# Refining a nanobody against Ribonuclease PH

The target is Ribonuclease PH from Cryobacterium, possibly just one domain of it. The nanobody's site spans several strands, their adjoining loops and one face of a helix. All structures and outcomes here are computed, not measured.

Target sequence: MNKRAVLKKIRDAAKARGLDYREVELTNHTGIVVGETRSTIGRHSEVAEGTARAFYKQFEKELGKGWWR

Starting nanobody: EVQLVESGGGLVQPGGSLRLSCTTSTSLFRLYGMGWYRQAPGKQRELVASISGVGDTNYADSMKGRFTISRDNARNTVFLEMNNLTTEDTAVYYCNAEVFDRRGRPYEYWGQGTQVTVSS

A model of the two together, with the target as the first chain:
Amino acid sequence: MNKRAVLKKIRDAAKARGLDYREVELTNHTGIVVGETRSTIGRHSEVAEGTARAFYKQFEKELGKGWWR
Amino acid sequence: EVQLVESGGGLVQPGGSLRLSCTTSTSLFRLYGMGWYRQAPGKQRELVASISGVGDTNYADSMKGRFTISRDNARNTVFLEMNNLTTEDTAVYYCNAEVFDRRGRPYEYWGQGTQVTVSS
């Protein structure tokens, strides 16, 4: 999957709920903030589907259970 | 403040294996991007491997296939399994954490290092 598409999906969902969304570029990773929740993902442009699913699940507290469906 | 404590270094013969561990003092470990770097005498510190909060990994080209990074979020620990070691792998190995606050300010933390020596 394309990493930019994964991040856009999270950003759009956060916006729809009025939550803060930030991207943070780190040396080896990209950091993401959604409301009170933070997580990191690798810097590669392609993301395995399992990795994308795990990343979406990181934000379920803010965005709702199964929100990416 | 985050403290990183490496362990598992030592002396090993060529062809041997070691597993390094890095334990952190923070309950926020699962959020962090983690990495292993190394520095051989007279050389610059170089990335060996990194692993994100969600478990995706990256390896320096020369280590690919011999080294495996992994993490155990329940124990706040990141590992580096090193196989088929050669004398060229002799170095001090450092644990690294990439963190950031909610405002997006980045921070890095480093362990004190653990020595790996590959010698007959």

Residues are numbered sequentially along each chain, not by an antibody scheme. Each design makes one replacement in the running best, initially the starting nanobody.

## Design 1: E98A

The binder's Glu98, in CDR3, packs against target Leu26, Thr27 and Asn28. It hydrogen-bonds to the backbone from Thr27 to His29 and to the Asn28 and His29 side chains. Following E98A, the target is predicted to be bound less well than by the running best.

Alanine only grazes target Leu26. Losing the carboxylate, which accepts hydrogen bonds from this loop, probably explains the drop.

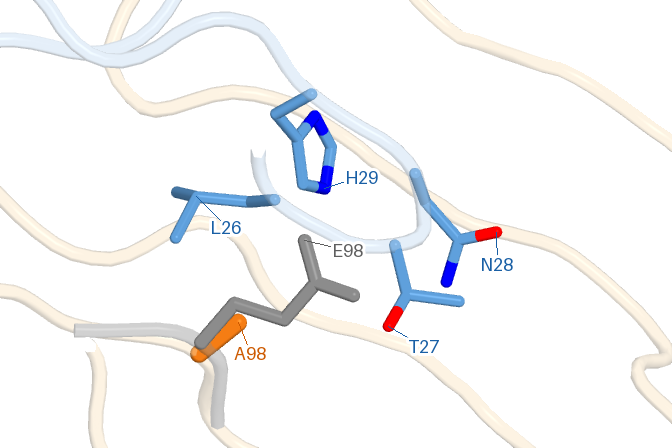
E98A beside target Leu26, Thr27, Asn28 and His29, with the old side chain gray, the new one orange and target residues blue. Throughout, dashed lines are the polar contacts of just the one model drawn; only those that persist from model to model count as bonds in the text.

## Design 2: S52M

In CDR2, the binder's Ser52 rests against target Ile41 and makes a backbone hydrogen bond with His29. In a phrase, the prediction for S52M is much worse.

No reliable binding arrangement emerges, so the new contacts are unknown. Methionine may be too large for the space.

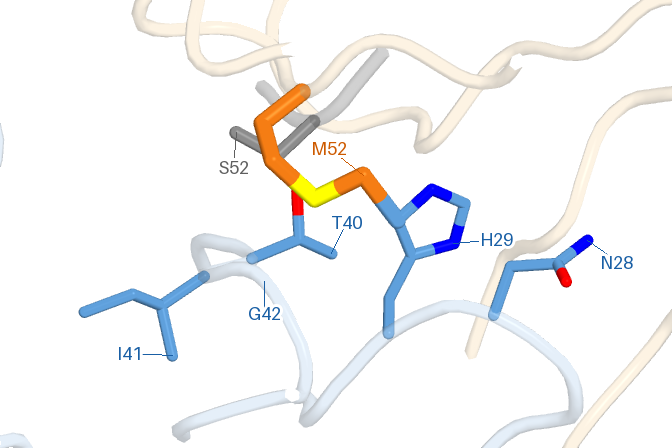
S52M with target Asn28, His29, Thr40, Ile41 and Gly42.

## Design 3: L31F

The binder's Leu31, in CDR1, lies against target Arg38 and makes a backbone hydrogen bond with Thr40. So, L31F versus the running best: the variant is predicted to bind tighter, and it is carried forward.

Phenylalanine keeps both interactions, while binder Arg102 stops packing against target Glu36. The contacts show no obvious gain, though a flat aromatic ring may suit arginine's flat, charged end.

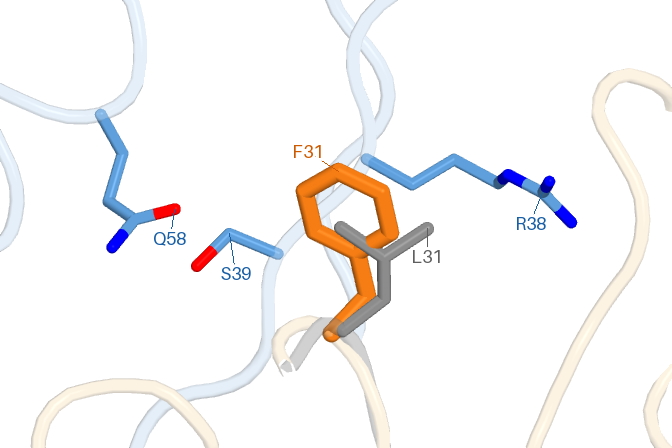
L31F with target Arg38, Ser39 and Gln58.

## Design 4: F100Y

The binder's Phe100, in CDR3, nestles among target Val24, Leu26, Gly31, Ile32, Val33, Arg38 and Thr40, with a backbone hydrogen bond to Arg38. Following F100Y, predicted binding is weaker than for the running best.

Tyrosine keeps these contacts and adds hydrogen bonds to the backbone of target Ile32 and Ser39. Burying a hydroxyl in this largely nonpolar patch may cost more than those bonds repay.

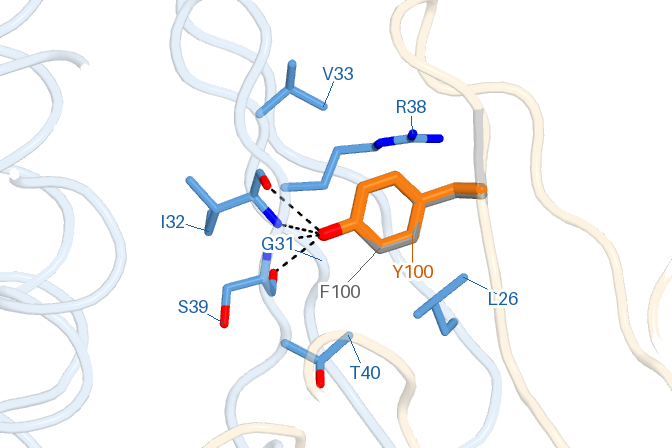
F100Y with target Leu26, Gly31, Ile32, Val33, Arg38, Ser39 and Thr40.

## Design 5: R102L

The binder's Arg102, in CDR3, began with a salt bridge to target Glu36 but now only brushes Arg22, Val33, Glu36 and Arg38. Summed up in a word, the prediction for R102L is better, making this the running best.

Leucine packs against target Glu36 and Arg38, and a backbone hydrogen bond to Arg22 appears. It probably suits the hydrocarbon stems of those side chains, and it removes a positive charge near the target's arginines.

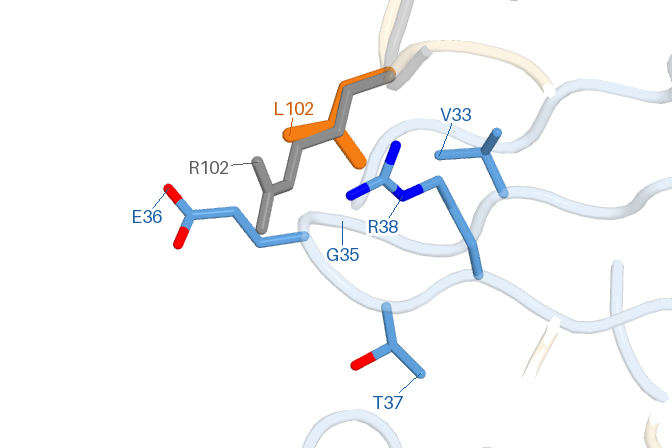
R102L with target Val33, Gly35, Glu36, Thr37 and Arg38.

## Design 6: E98D

E98D shortens the binder's Glu98, which hydrogen-bonds along the target loop from Thr27 to His29, while keeping its charge. Set against the running best, the variant is expected to bind more weakly.

Aspartate retains the bonds to the loop's backbone and to His29, but neither packs against target Asn28 nor bonds to its side chain. Reach seems to matter as well as charge.

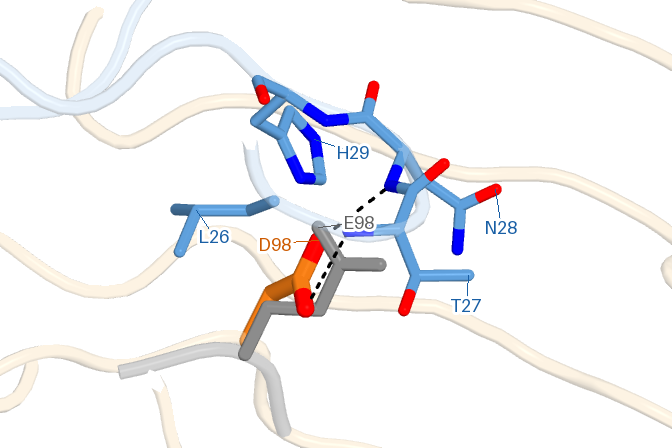
E98D with target Leu26, Thr27, Asn28 and His29.

## Design 7: V54I

The binder's Val54, in CDR2, touches target Ile41 and the helix residues Ala54, Phe55 and Gln58. Following V54I, the target is predicted to be bound about as well as by the running best, which stays in place.

Isoleucine trades contact with target Ala54 for Thr51. Like valine, it branches next to the backbone, which may let it sit similarly.

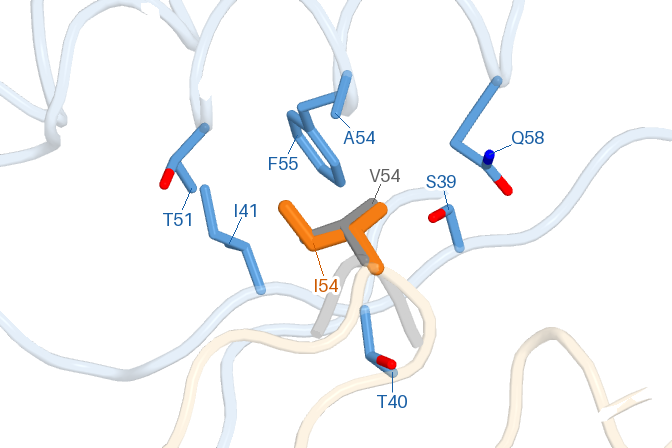
V54I with target Ile41, Thr51, Ala54, Phe55 and Gln58.

## Design 8: G53A

The binder's Gly53, in CDR2, makes a backbone hydrogen bond with target Thr40. In a word, G53A is predicted to be better, and it joins the running best.

Alanine keeps the bond and adds packing against Thr40, although binder Val54 loses contact with target Ile41. The methyl group probably fills a small gap and may also steady the loop.

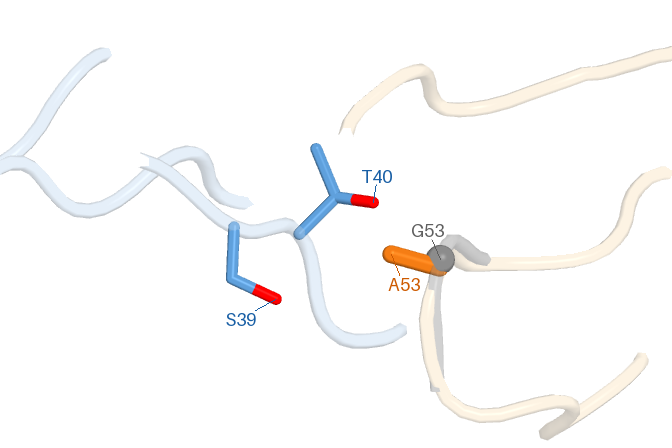
G53A with target Ser39 and Thr40.

## Design 9: V54M

The binder's Val54 now rests on target Ala54, Phe55 and Gln58. So, V54M versus the running best: the variant is predicted to bind far more weakly.

Methionine touches the same residues, but binder Asp56 no longer packs against target Thr51. The longer side chain may nudge CDR2 out of position.

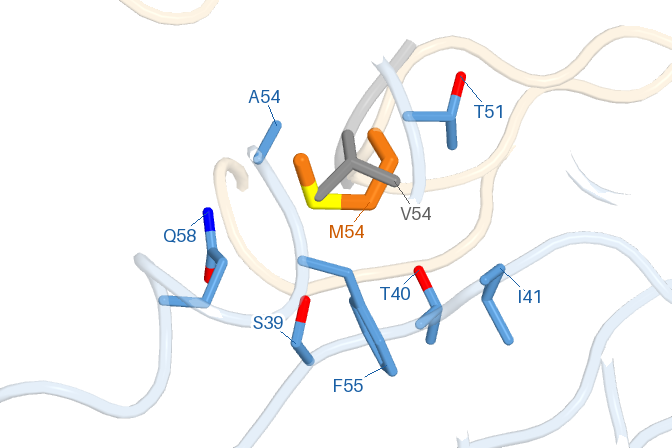
V54M with target Ile41, Thr51, Ala54, Phe55 and Gln58.

## Design 10: R103Q

The binder's Arg103, in CDR3, makes only glancing contact with target Arg22. Following R103Q, predicted binding is about level with the running best, so arginine stays.

Glutamine is just as loosely engaged. This position probably lies too near the rim for its charge to count for much.

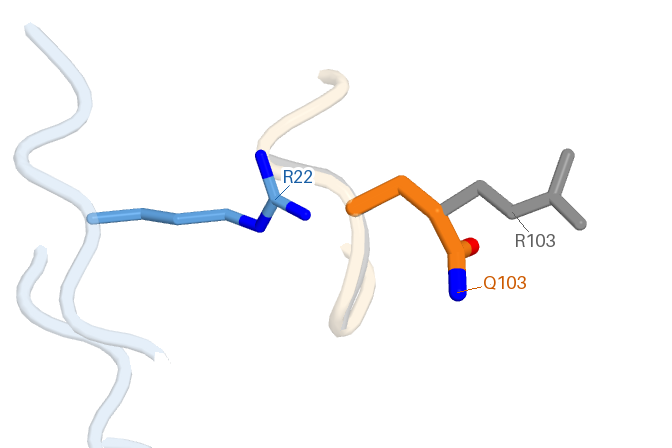
R103Q with target Arg22.

## Design 11: V54L

V54L puts leucine where the binder's Val54 meets Ala54, Phe55 and Gln58 of the target helix. The prediction, in brief, is much worse.

Leucine keeps those contacts, but binder Asp56 again loses its packing against target Thr51. Isoleucine is the same size and was tolerated, albeit before G53A, so branching next to the backbone may be what matters.

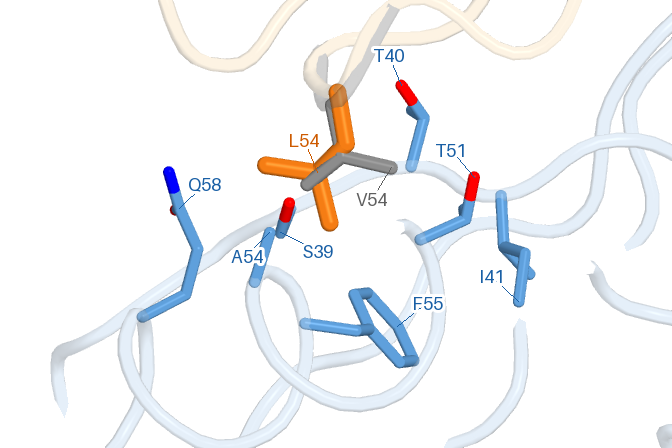
V54L with target Ile41, Thr51, Ala54, Phe55 and Gln58.

## Design 12: S52L

The binder's Ser52 now packs against target Thr40 as well as Ile41, and keeps its backbone hydrogen bond with His29. Compared with the running best, the S52L variant is expected to bind far more weakly.

Leucine contacts target His29, Thr40, Ile41 and Gly42, and binder Asp56 gains a hydrogen bond to target Thr51. However, backbone bonds vanish between binder positions 51 and 52 and target His29, and between binder Phe31 and target Thr40. Binder Ala53 also stops packing there, suggesting that the bulk pries the surfaces apart.

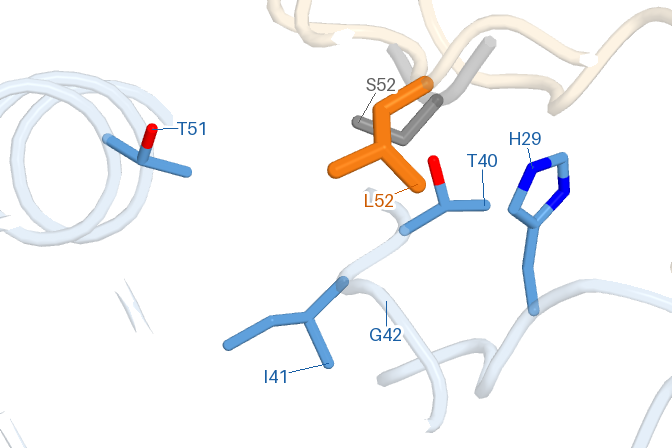
S52L with target His29, Thr40, Ile41, Gly42 and Thr51.

## Design 13: G33N

The binder's Gly33, in CDR1, lightly touches target His29 and Thr40. Following G33N, the target is predicted to be bound much less well than by the running best.

The modelled complex is too uncertain to show contacts. Asparagine may lack room here, or the loop may need glycine's backbone freedom.

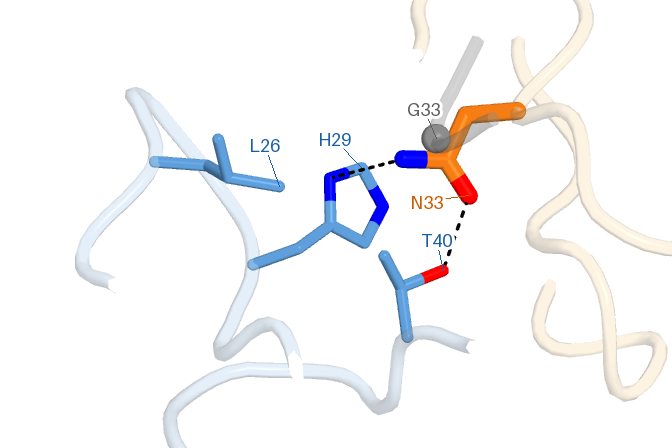
G33N with target Leu26, His29 and Thr40.

## Design 14: N58L

The binder's Asn58, in CDR2, packs against target His44 and hydrogen-bonds to it. In a word, the prediction for N58L is neutral, and asparagine is retained.

Leucine keeps the packing without the bond. Either that bond adds little, or nonpolar contact with the histidine ring compensates.

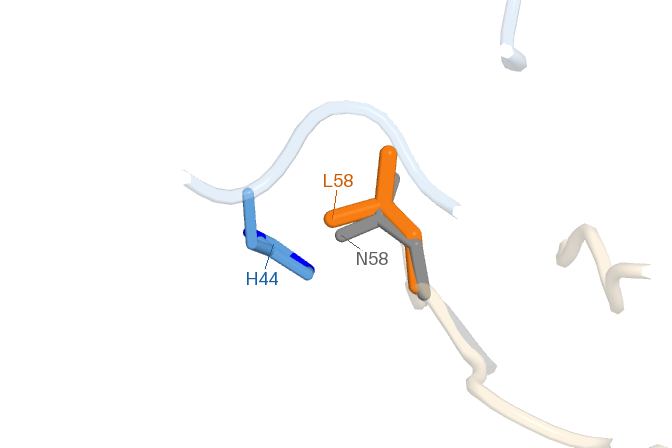
N58L with target His44.

## Design 15: E98H

E98H puts a ring in place of the binder's Glu98, which engages the target loop from Leu26 to His29. So, this variant versus the running best: it is predicted to bind far more weakly.

Histidine touches only target Thr27 and makes none of glutamate's hydrogen bonds. Binder Phe31 loses its bond to target Thr40, while binder Ser52 and Asp56 lose packing against target Thr40 and Thr51, respectively. The ring seems to unsettle the wider interface.

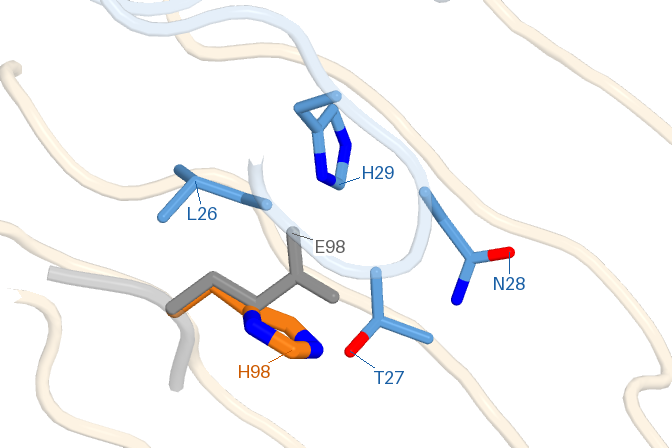
E98H with target Leu26, Thr27, Asn28 and His29.

## Design 16: S52R

S52R brings a long, charged side chain to the binder's Ser52, which sits against target His29, Thr40 and Ile41. Following this replacement, predicted binding is weaker than for the running best.

Arginine packs against those residues and Gly42, but binder positions 51, 52 and 98 lose backbone hydrogen bonds with target His29. Binder Glu98 gains packing on His29, while Ala53 loses it on target Thr40. Crowding is again the likely cause, though the contacts do not settle why arginine costs less than leucine or methionine.

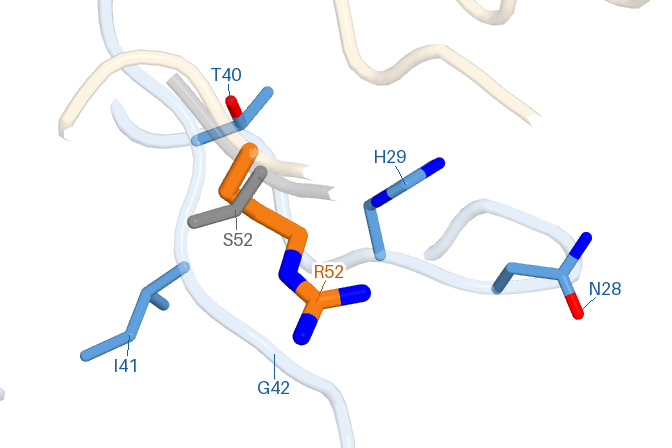
S52R with target Asn28, His29, Thr40, Ile41 and Gly42.

## The resulting nanobody

The best design overall carries L31F+G53A+R102L. It is predicted to bind far better than the starting nanobody, and its interface is modelled with confidence.

Final sequence: EVQLVESGGGLVQPGGSLRLSCTTSTSLFRFYGMGWYRQAPGKQRELVASISAVGDTNYADSMKGRFTISRDNARNTVFLEMNNLTTEDTAVYYCNAEVFDLRGRPYEYWGQGTQVTVSS

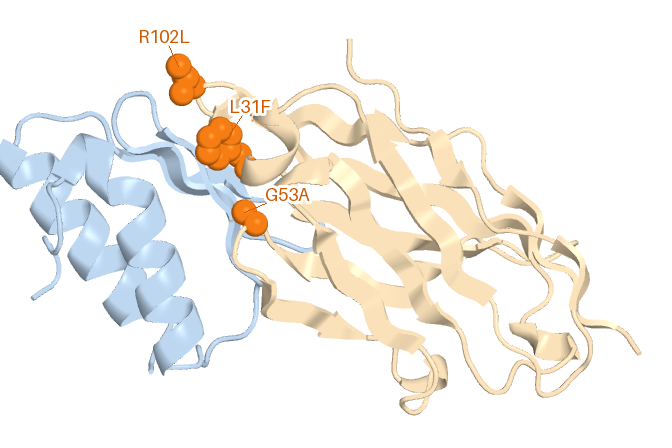
The final complex, with the target pale blue, the binder pale orange and side chains that differ from the start as orange spheres.

## What this target wants

The predictions favor two anchors in the binder's CDR3. Glu98 has the charge and reach for the target loop from Leu26 to His29, and Phe100 brings a nonpolar ring to the patch around target Val24, Ile32 and Val33. Binder Tyr37, Leu47, Ser50 and Glu108 also contact the loop, but were not varied.

Around these anchors, the predictions favor modest nonpolar additions to the binder: Phe31 against target Arg38, Ala53 against target Thr40, and Leu102 against target Glu36 and Arg38. They also favor keeping Ser52 and Gly33 small, with valine or isoleucine at binder position 54 facing the helix. Binder positions 58 and 103 tolerate the replacements tried.

The changes to avoid in the binder, by these predictions, are bulk at 52, asparagine at 33, leucine or methionine at 54, a hydroxyl on the ring at 100, and giving up glutamate at 98. Extra contacts appear to help only when they suit the local chemistry and preserve the backbone hydrogen bonds with target His29 and Thr40.